The binder covers a patch of Cupin, a protein from Pseudomonadota, where several β-strands meet their connecting loops. This surface mixes charged, polar and nonpolar side chains with glycines that leave the backbone accessible. All structures and binding outcomes here come from computation, and none has been measured.

Target sequence: MTPEQFADELAREGFEPAVTVTREAGGMLGDHTHPFEAKALILSGDIRIATATSERVYQAGDVFHLAAEEPHSEFYGMLGVQYLVGRKTRTAA

Starting minibinder, 92 residues: SMSFEELAREFARELIRFAKRFSRRHKRPLKRFLRRVLRDIAEGKSRRKMEKYARYMFNSTSKPRKYAKLFRRDIVRALRYLARELLKFLNR

Backbone model:
Amino acid sequence: MTPEQFADELAREGFEPAVTVTREAGGMLGDHTHPFEAKALILSGDIRIATATSERVYQAGDVFHLAAEEPHSEFYGMLGVQYLVGRKTRTAA
Amino acid sequence: SMSFEELAREFARELIRFAKRFSRRHKRPLKRFLRRVLRDIAEGKSRRKMEKYARYMFNSTSKPRKYAKLFRRDIVRALRYLARELLKFLNR
Repeated sequence: MTPEQFADELAREGFEPAVTVTREAGGMLGDHTHPFEAKALILSGDIRIATATSERVYQAGDVFHLAAEEPHSEFYGMLGVQYLVGRKTRTAA
Repeated sequence: SMSFEELAREFARELIRFAKRFSRRHKRPLKRFLRRVLRDIAEGKSRRKMEKYARYMFNSTSKPRKYAKLFRRDIVRALRYLARELLKFLNR
């Protein structure tokens, strides 16, 4: 899946326009939540995401998907990570 | 419990399996990083720098707690072994 195809898919699924995020090698972001659902295509490098139910490493071409308010932590690998992410806030009344 | 050598070999296999999925454009930066690790070891760089390199490596695995134990036993020996094994794979 190309970045363009991924962005088109996100738009069809109601995500906000995708943005590119870059994180430095060896960094981390400890346990946290956010009010939005996140779906991301890894463009380069790798990221390990730990949730209550899984701990996986994602590399270029892989997609990760986090529900709104899902607790998780992030760990950036030997070359850091760059990913294209769409965010969708939970439907409000 | 696993010996240092057994755990180091297992970790090297894990990192090699991970490296097999890198695109060709990432091979050169990975080699450069690994060579820098070995150079800094040879120059006796600080423990803090060695800990940073260890974190880079176990951040790239699915079992970080298991492999972090290796670095706690002998961080320089572990880093040297892993960097050499990965470079051998990448240079084949």

Each candidate is compared with the parent sequence, meaning the best design so far.

## Candidate 1: H26E

H26E, in binder helix 2, is predicted to be highly beneficial. With His26, the binder cannot be placed reliably on the target. Glu26 rests against target Ser44 and Leu79 and hydrogen bonds to the backbone of Gly45. A carboxylate is a good acceptor for a backbone NH, which may help fix the binder's position. This becomes the parent sequence.

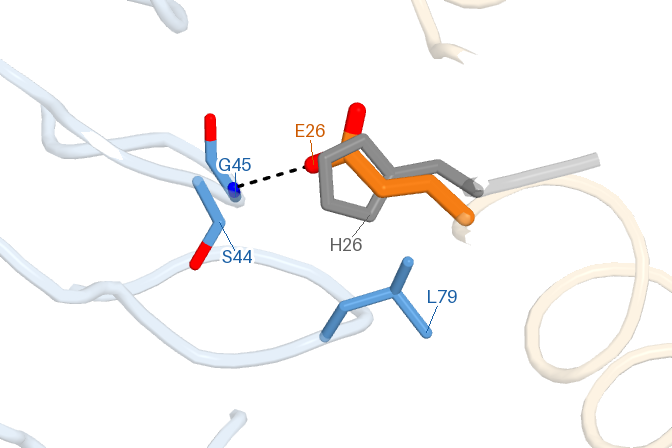
H26E beside Ser44, Gly45 and Leu79, with the old side chain gray, the new one orange and these target residues blue. Throughout, dashed lines are the polar contacts of just the one model drawn; the text follows the consensus of the predictions, so the two can differ.

## Candidate 2: R21T

R21T, in helix 1, is predicted to destabilize the complex severely. Arg21 lies against target Gln59, hydrogen bonds to the Ala60 backbone and forms a salt bridge with Asp62. With Thr21, no dependable binding geometry emerges, probably because threonine lacks both the reach and the charge. Arg21 stays.

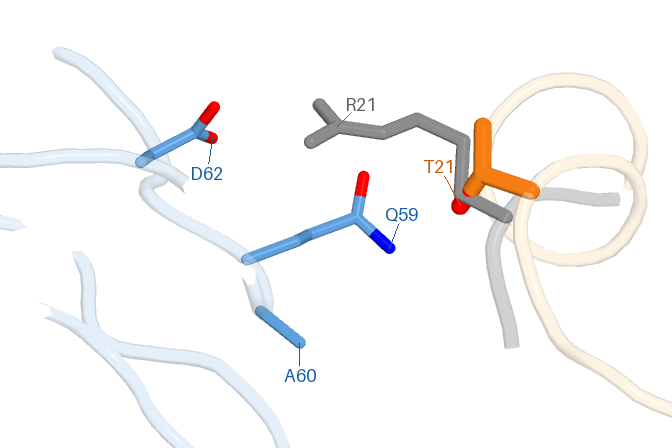
R21T overlaid on the parent's pose, near target Gln59, Ala60 and Asp62.

## Candidate 3: F22S/E26K

F22S/E26K, in the first loop and helix 2, greatly underperforms in silico. Phe22 covers target Gly45 and Leu79, whereas Ser22 only grazes Leu79. Lys26 still meets Leu79 but loses Ser44 and the Gly45 hydrogen bond. Binder Phe18, Pro29 and Leu30 also lose packing, although Ser60 gains contact with target Met78. Either mutation could be responsible, and neither is kept.

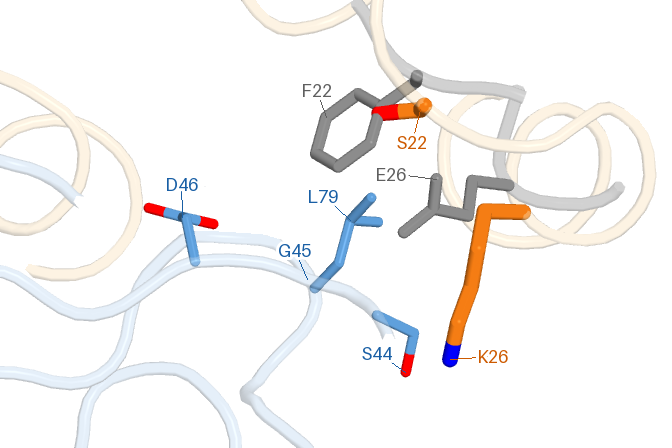
F22S/E26K with target Ser44, Gly45, Asp46 and Leu79.

## Candidate 4: E26S

With E26S, the modelled interaction gets much weaker. Ser26 merely brushes target Leu79 and gives up the contacts with Ser44 and Gly45. Serine can form hydrogen bonds, but it seems too short to make this one. Glu26 stays.

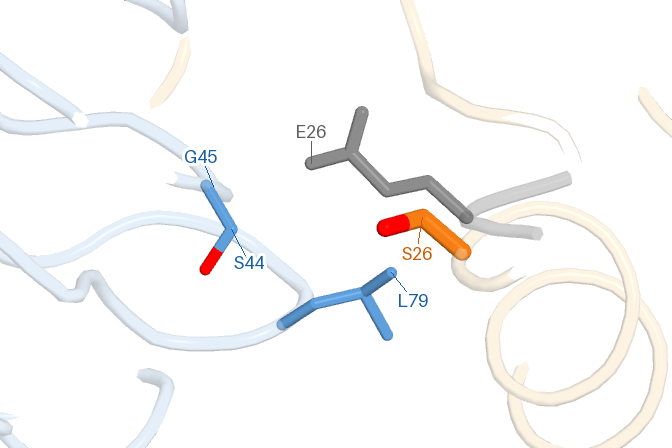
E26S with target Ser44, Gly45 and Leu79.

## Candidate 5: F58L

F58L, in helix 3, is predicted to stabilize the complex. Phe58 hardly reaches target Arg48, while Leu58 hydrogen bonds to it through the binder's backbone. Nearby, binder Ser60 gains packing against target Met78. Since the new bond uses the main chain, the smaller side chain may act indirectly, letting this segment settle closer. Leu58 joins the parent sequence.

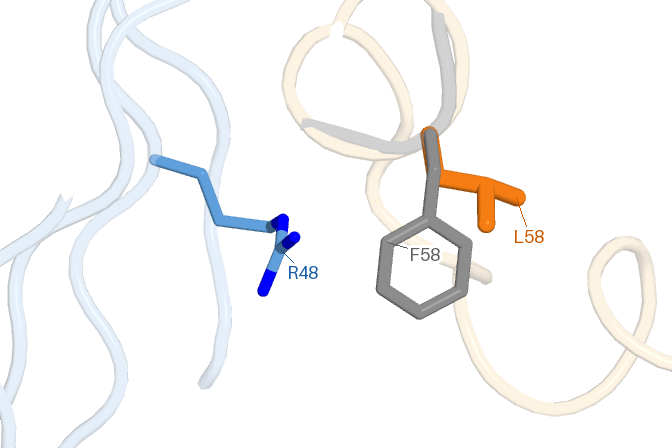
F58L beside target Arg48.

## Candidate 6: R21N

R21N is predicted to be deleterious. Asn21 touches target Gln59 and hydrogen bonds to it, but arginine's links to Ala60 and Asp62 disappear. A short, neutral amide apparently cannot replace a long, charged side chain here, and the mutation is dropped.

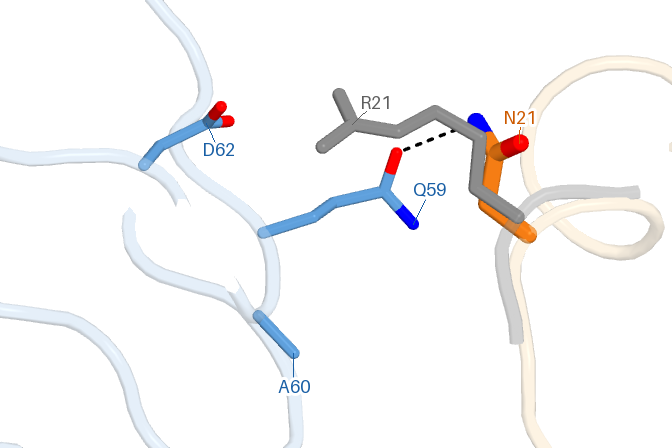
R21N with target Gln59, Ala60 and Asp62.

## Candidate 7: F18H/Y56R

F18H/Y56R, in helices 1 and 3, outperforms the parent sequence in silico. His18 gives up phenylalanine's packing against target Val57 and Met78, keeps its contacts with Asp46 and Gln59, and adds side-chain hydrogen bonds to both.

Arg56, like tyrosine, lies against target Ala25, Gly26 and Met78. Its hydrogen bonding moves from the Ala25 backbone to the Met78 backbone, which it engages through both side chain and main chain. Either set of new bonds could explain the gain, and both mutations are carried forward.

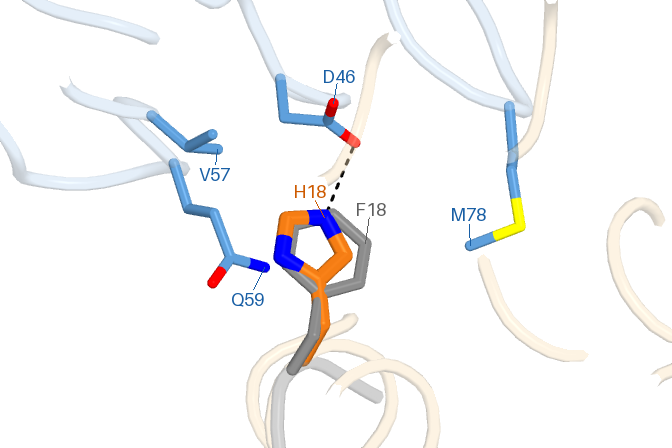
F18H with target Asp46, Val57, Gln59 and Met78.

## Candidate 8: H18M

H18M is predicted to be neutral. Met18 preserves the packing against target Asp46 and Gln59 and the bond from its own backbone to Gln59. Histidine's side-chain hydrogen bonds vanish, suggesting that they add little overall. The parent sequence keeps His18.

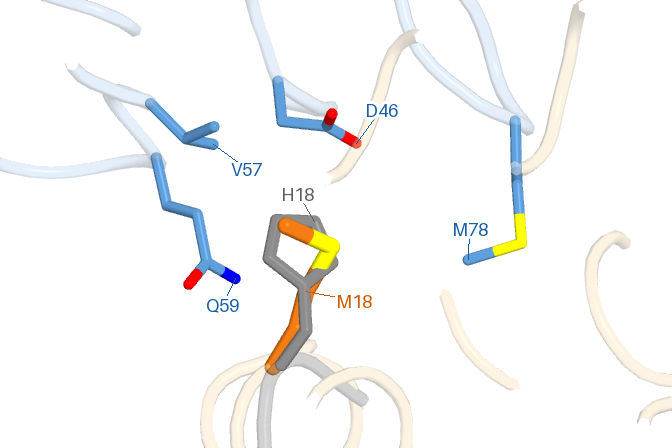
H18M with target Asp46, Val57, Gln59 and Met78.

## Candidate 9: H18T

H18T leaves the modelled interaction about as strong as before. Thr18 loses target Asp46 and the side-chain bond to Gln59, but still touches Gln59 and bonds to it through the main chain. Reaching Asp46 from here appears optional. The mutation is not adopted.

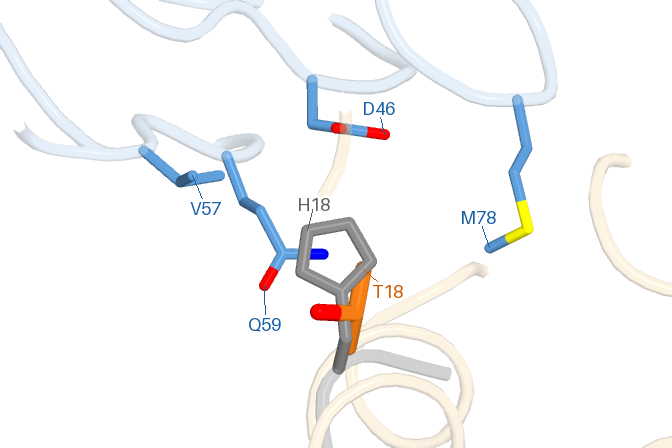
H18T near target Asp46, Val57, Gln59 and Met78.

## Candidate 10: R21Y/S60D

R21Y/S60D is predicted to be strongly deleterious, and the binder's placement becomes uncertain. In the parent, Ser60, in the loop after helix 3, nestles against target Met78 and hydrogen bonds to its backbone and to Asp46. Aspartate could repel Asp46, while Tyr21 cannot supply the salt bridge to target Asp62. Their effects cannot be separated, and both are discarded.

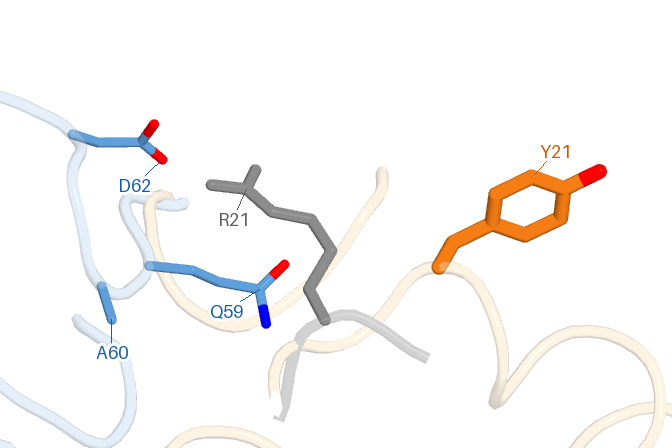
R21Y overlaid on the parent's pose, near target Gln59, Ala60 and Asp62.

## Candidate 11: R21S/R56T

R21S/R56T underperforms in silico. Ser21 retains only a faint contact with target Gln59, losing Ala60 and Asp62. Thr56 maintains packing against target Ala25, Gly26 and Met78, but not the hydrogen bonds to Met78. Both shorter residues shed polar contacts, so either may contribute. Both arginines stay.

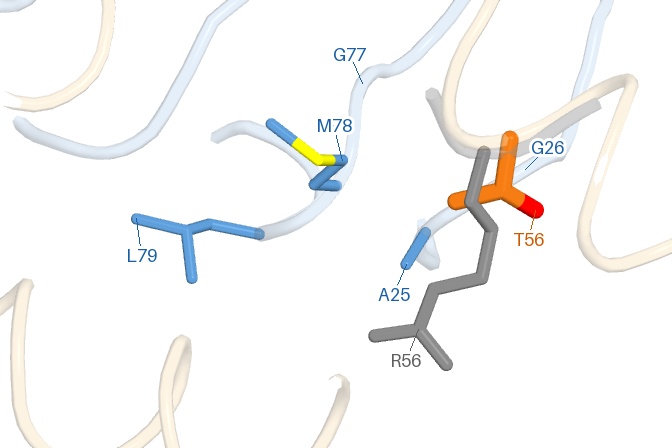
R56T with target Ala25, Gly26, Gly77, Met78 and Leu79.

## Candidate 12: H18S

For H18S, predicted stability is essentially unchanged. Of histidine's contacts, Ser18 keeps only the main-chain bond to target Gln59, and binder Pro29 also loses its packing against target Leu79. This supports the view that the side chain at 18 matters little. The parent sequence stands.

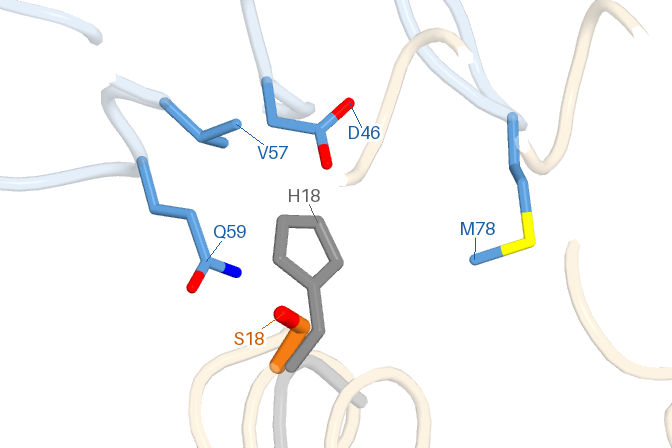
H18S with target Asp46, Val57, Gln59 and Met78.

## Candidate 13: E26Y/S60F

E26Y/S60F is predicted to destabilize the complex greatly, leaving no trustworthy arrangement to inspect. Aromatic rings replace the side chains that bond to target Gly45 (from Glu26) and to Asp46 and Met78 (from Ser60). Crowding or lost hydrogen bonds at either position could be the cause. Neither mutation is retained.

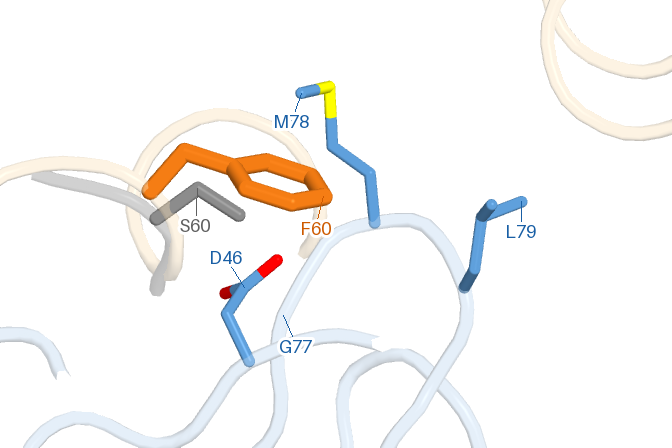
S60F overlaid on the parent's pose, near target Asp46, Gly77, Met78 and Leu79.

## Candidate 14: S60N

S60N makes the modelled interaction much weaker. Asn60 touches target Gly77 and Met78 and still bonds to the Met78 backbone, but loses the bond to Asp46. Binder His18 also leaves Asp46, and Arg56 loses its backbone-to-backbone bond with Met78. Even a modestly larger residue seems to disturb the surrounding fit, so Ser60 stays.

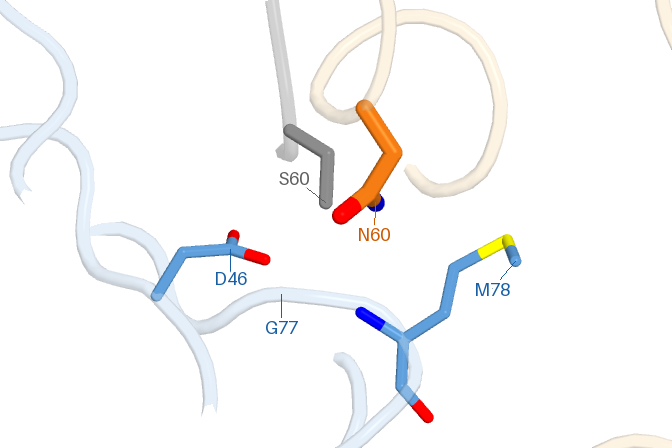
S60N with target Asp46, Gly77 and Met78.

## Candidate 15: H18Y/P29W

H18Y/P29W, in helices 1 and 2, roughly matches the parent sequence in silico. Tyr18 trades target Asp46 for Val57 and loses histidine's side-chain bonds, while keeping its packing and main-chain bond with Gln59. Trp29 leans on target Leu79 as proline does. The extra bulk brings no evident advantage, though opposing effects could cancel. The pair is set aside.

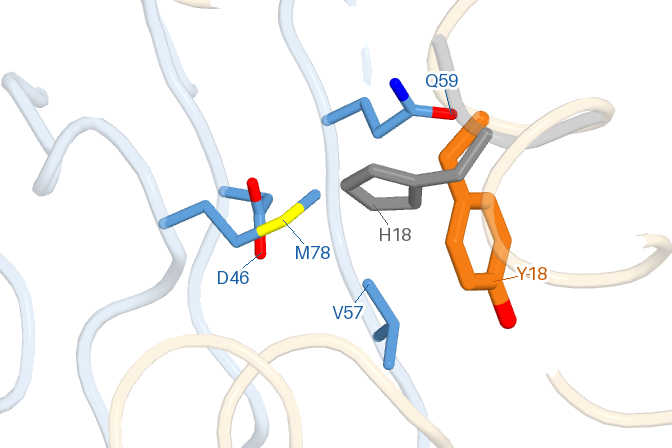
H18Y with target Asp46, Val57, Gln59 and Met78.

## Candidate 16: H18M/S62G

The predicted effect of H18M/S62G is neutral. Met18 again keeps histidine's packing and main-chain bond without its side-chain bonds. Binder loop position 62 only skims target Arg48, Glu55 and Val57 as either serine or glycine, so it probably has little to lose. Neither mutation is carried forward.

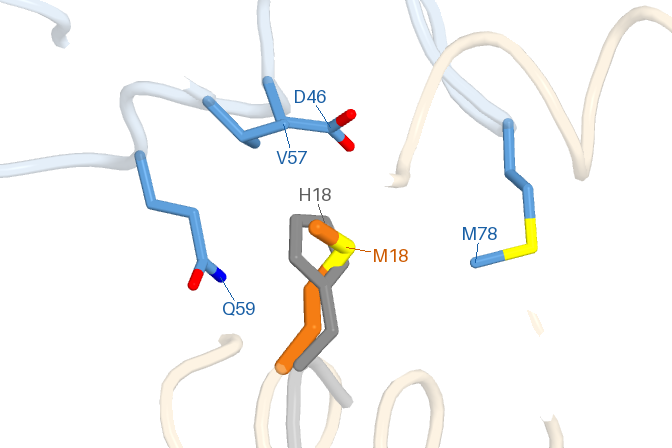
H18M near target Asp46, Val57, Gln59 and Met78.

## The resulting design

Candidate 7 is the best overall. It carries F18H/H26E/Y56R/F58L and far outperforms the starting design in silico.

Final sequence: SMSFEELAREFARELIRHAKRFSRREKRPLKRFLRRVLRDIAEGKSRRKMEKYARRMLNSTSKPRKYAKLFRRDIVRALRYLARELLKFLNR

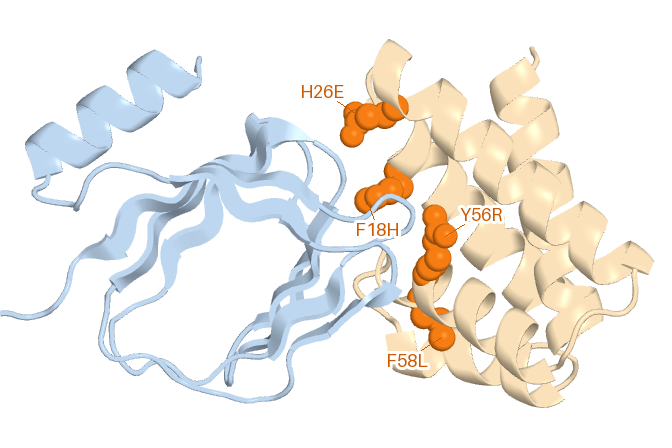
The whole final complex, with the target pale blue, the binder pale orange and side chains that differ from the start as orange spheres.

## What this target wants from a binder

The predictions favor polar side chains of suitable length at three binder positions: glutamate at 26 to reach the target's Gly45 backbone, arginine at 21 for Ala60 and Asp62, and a small serine at 60 to bridge Asp46 and the Met78 backbone. They also prefer leucine to phenylalanine at 58. Arginine at 56 looks useful, although no candidate isolates it.

In the model, binder Phe22, Pro29, Leu30, Phe33 and Met57 form a nonpolar cover over target Met78 and Leu79. Binder Asn59 bonds to the target backbone at Gly26, Gly27 and Tyr76, and Arg65 pairs with target Glu55. None of these is tested alone.

Position 18 accepts varied side chains, all retaining the main-chain bond to target Gln59, and position 62 tolerates glycine. The predictions argue against short, uncharged residues at 21 or 26 and against enlarging Ser60.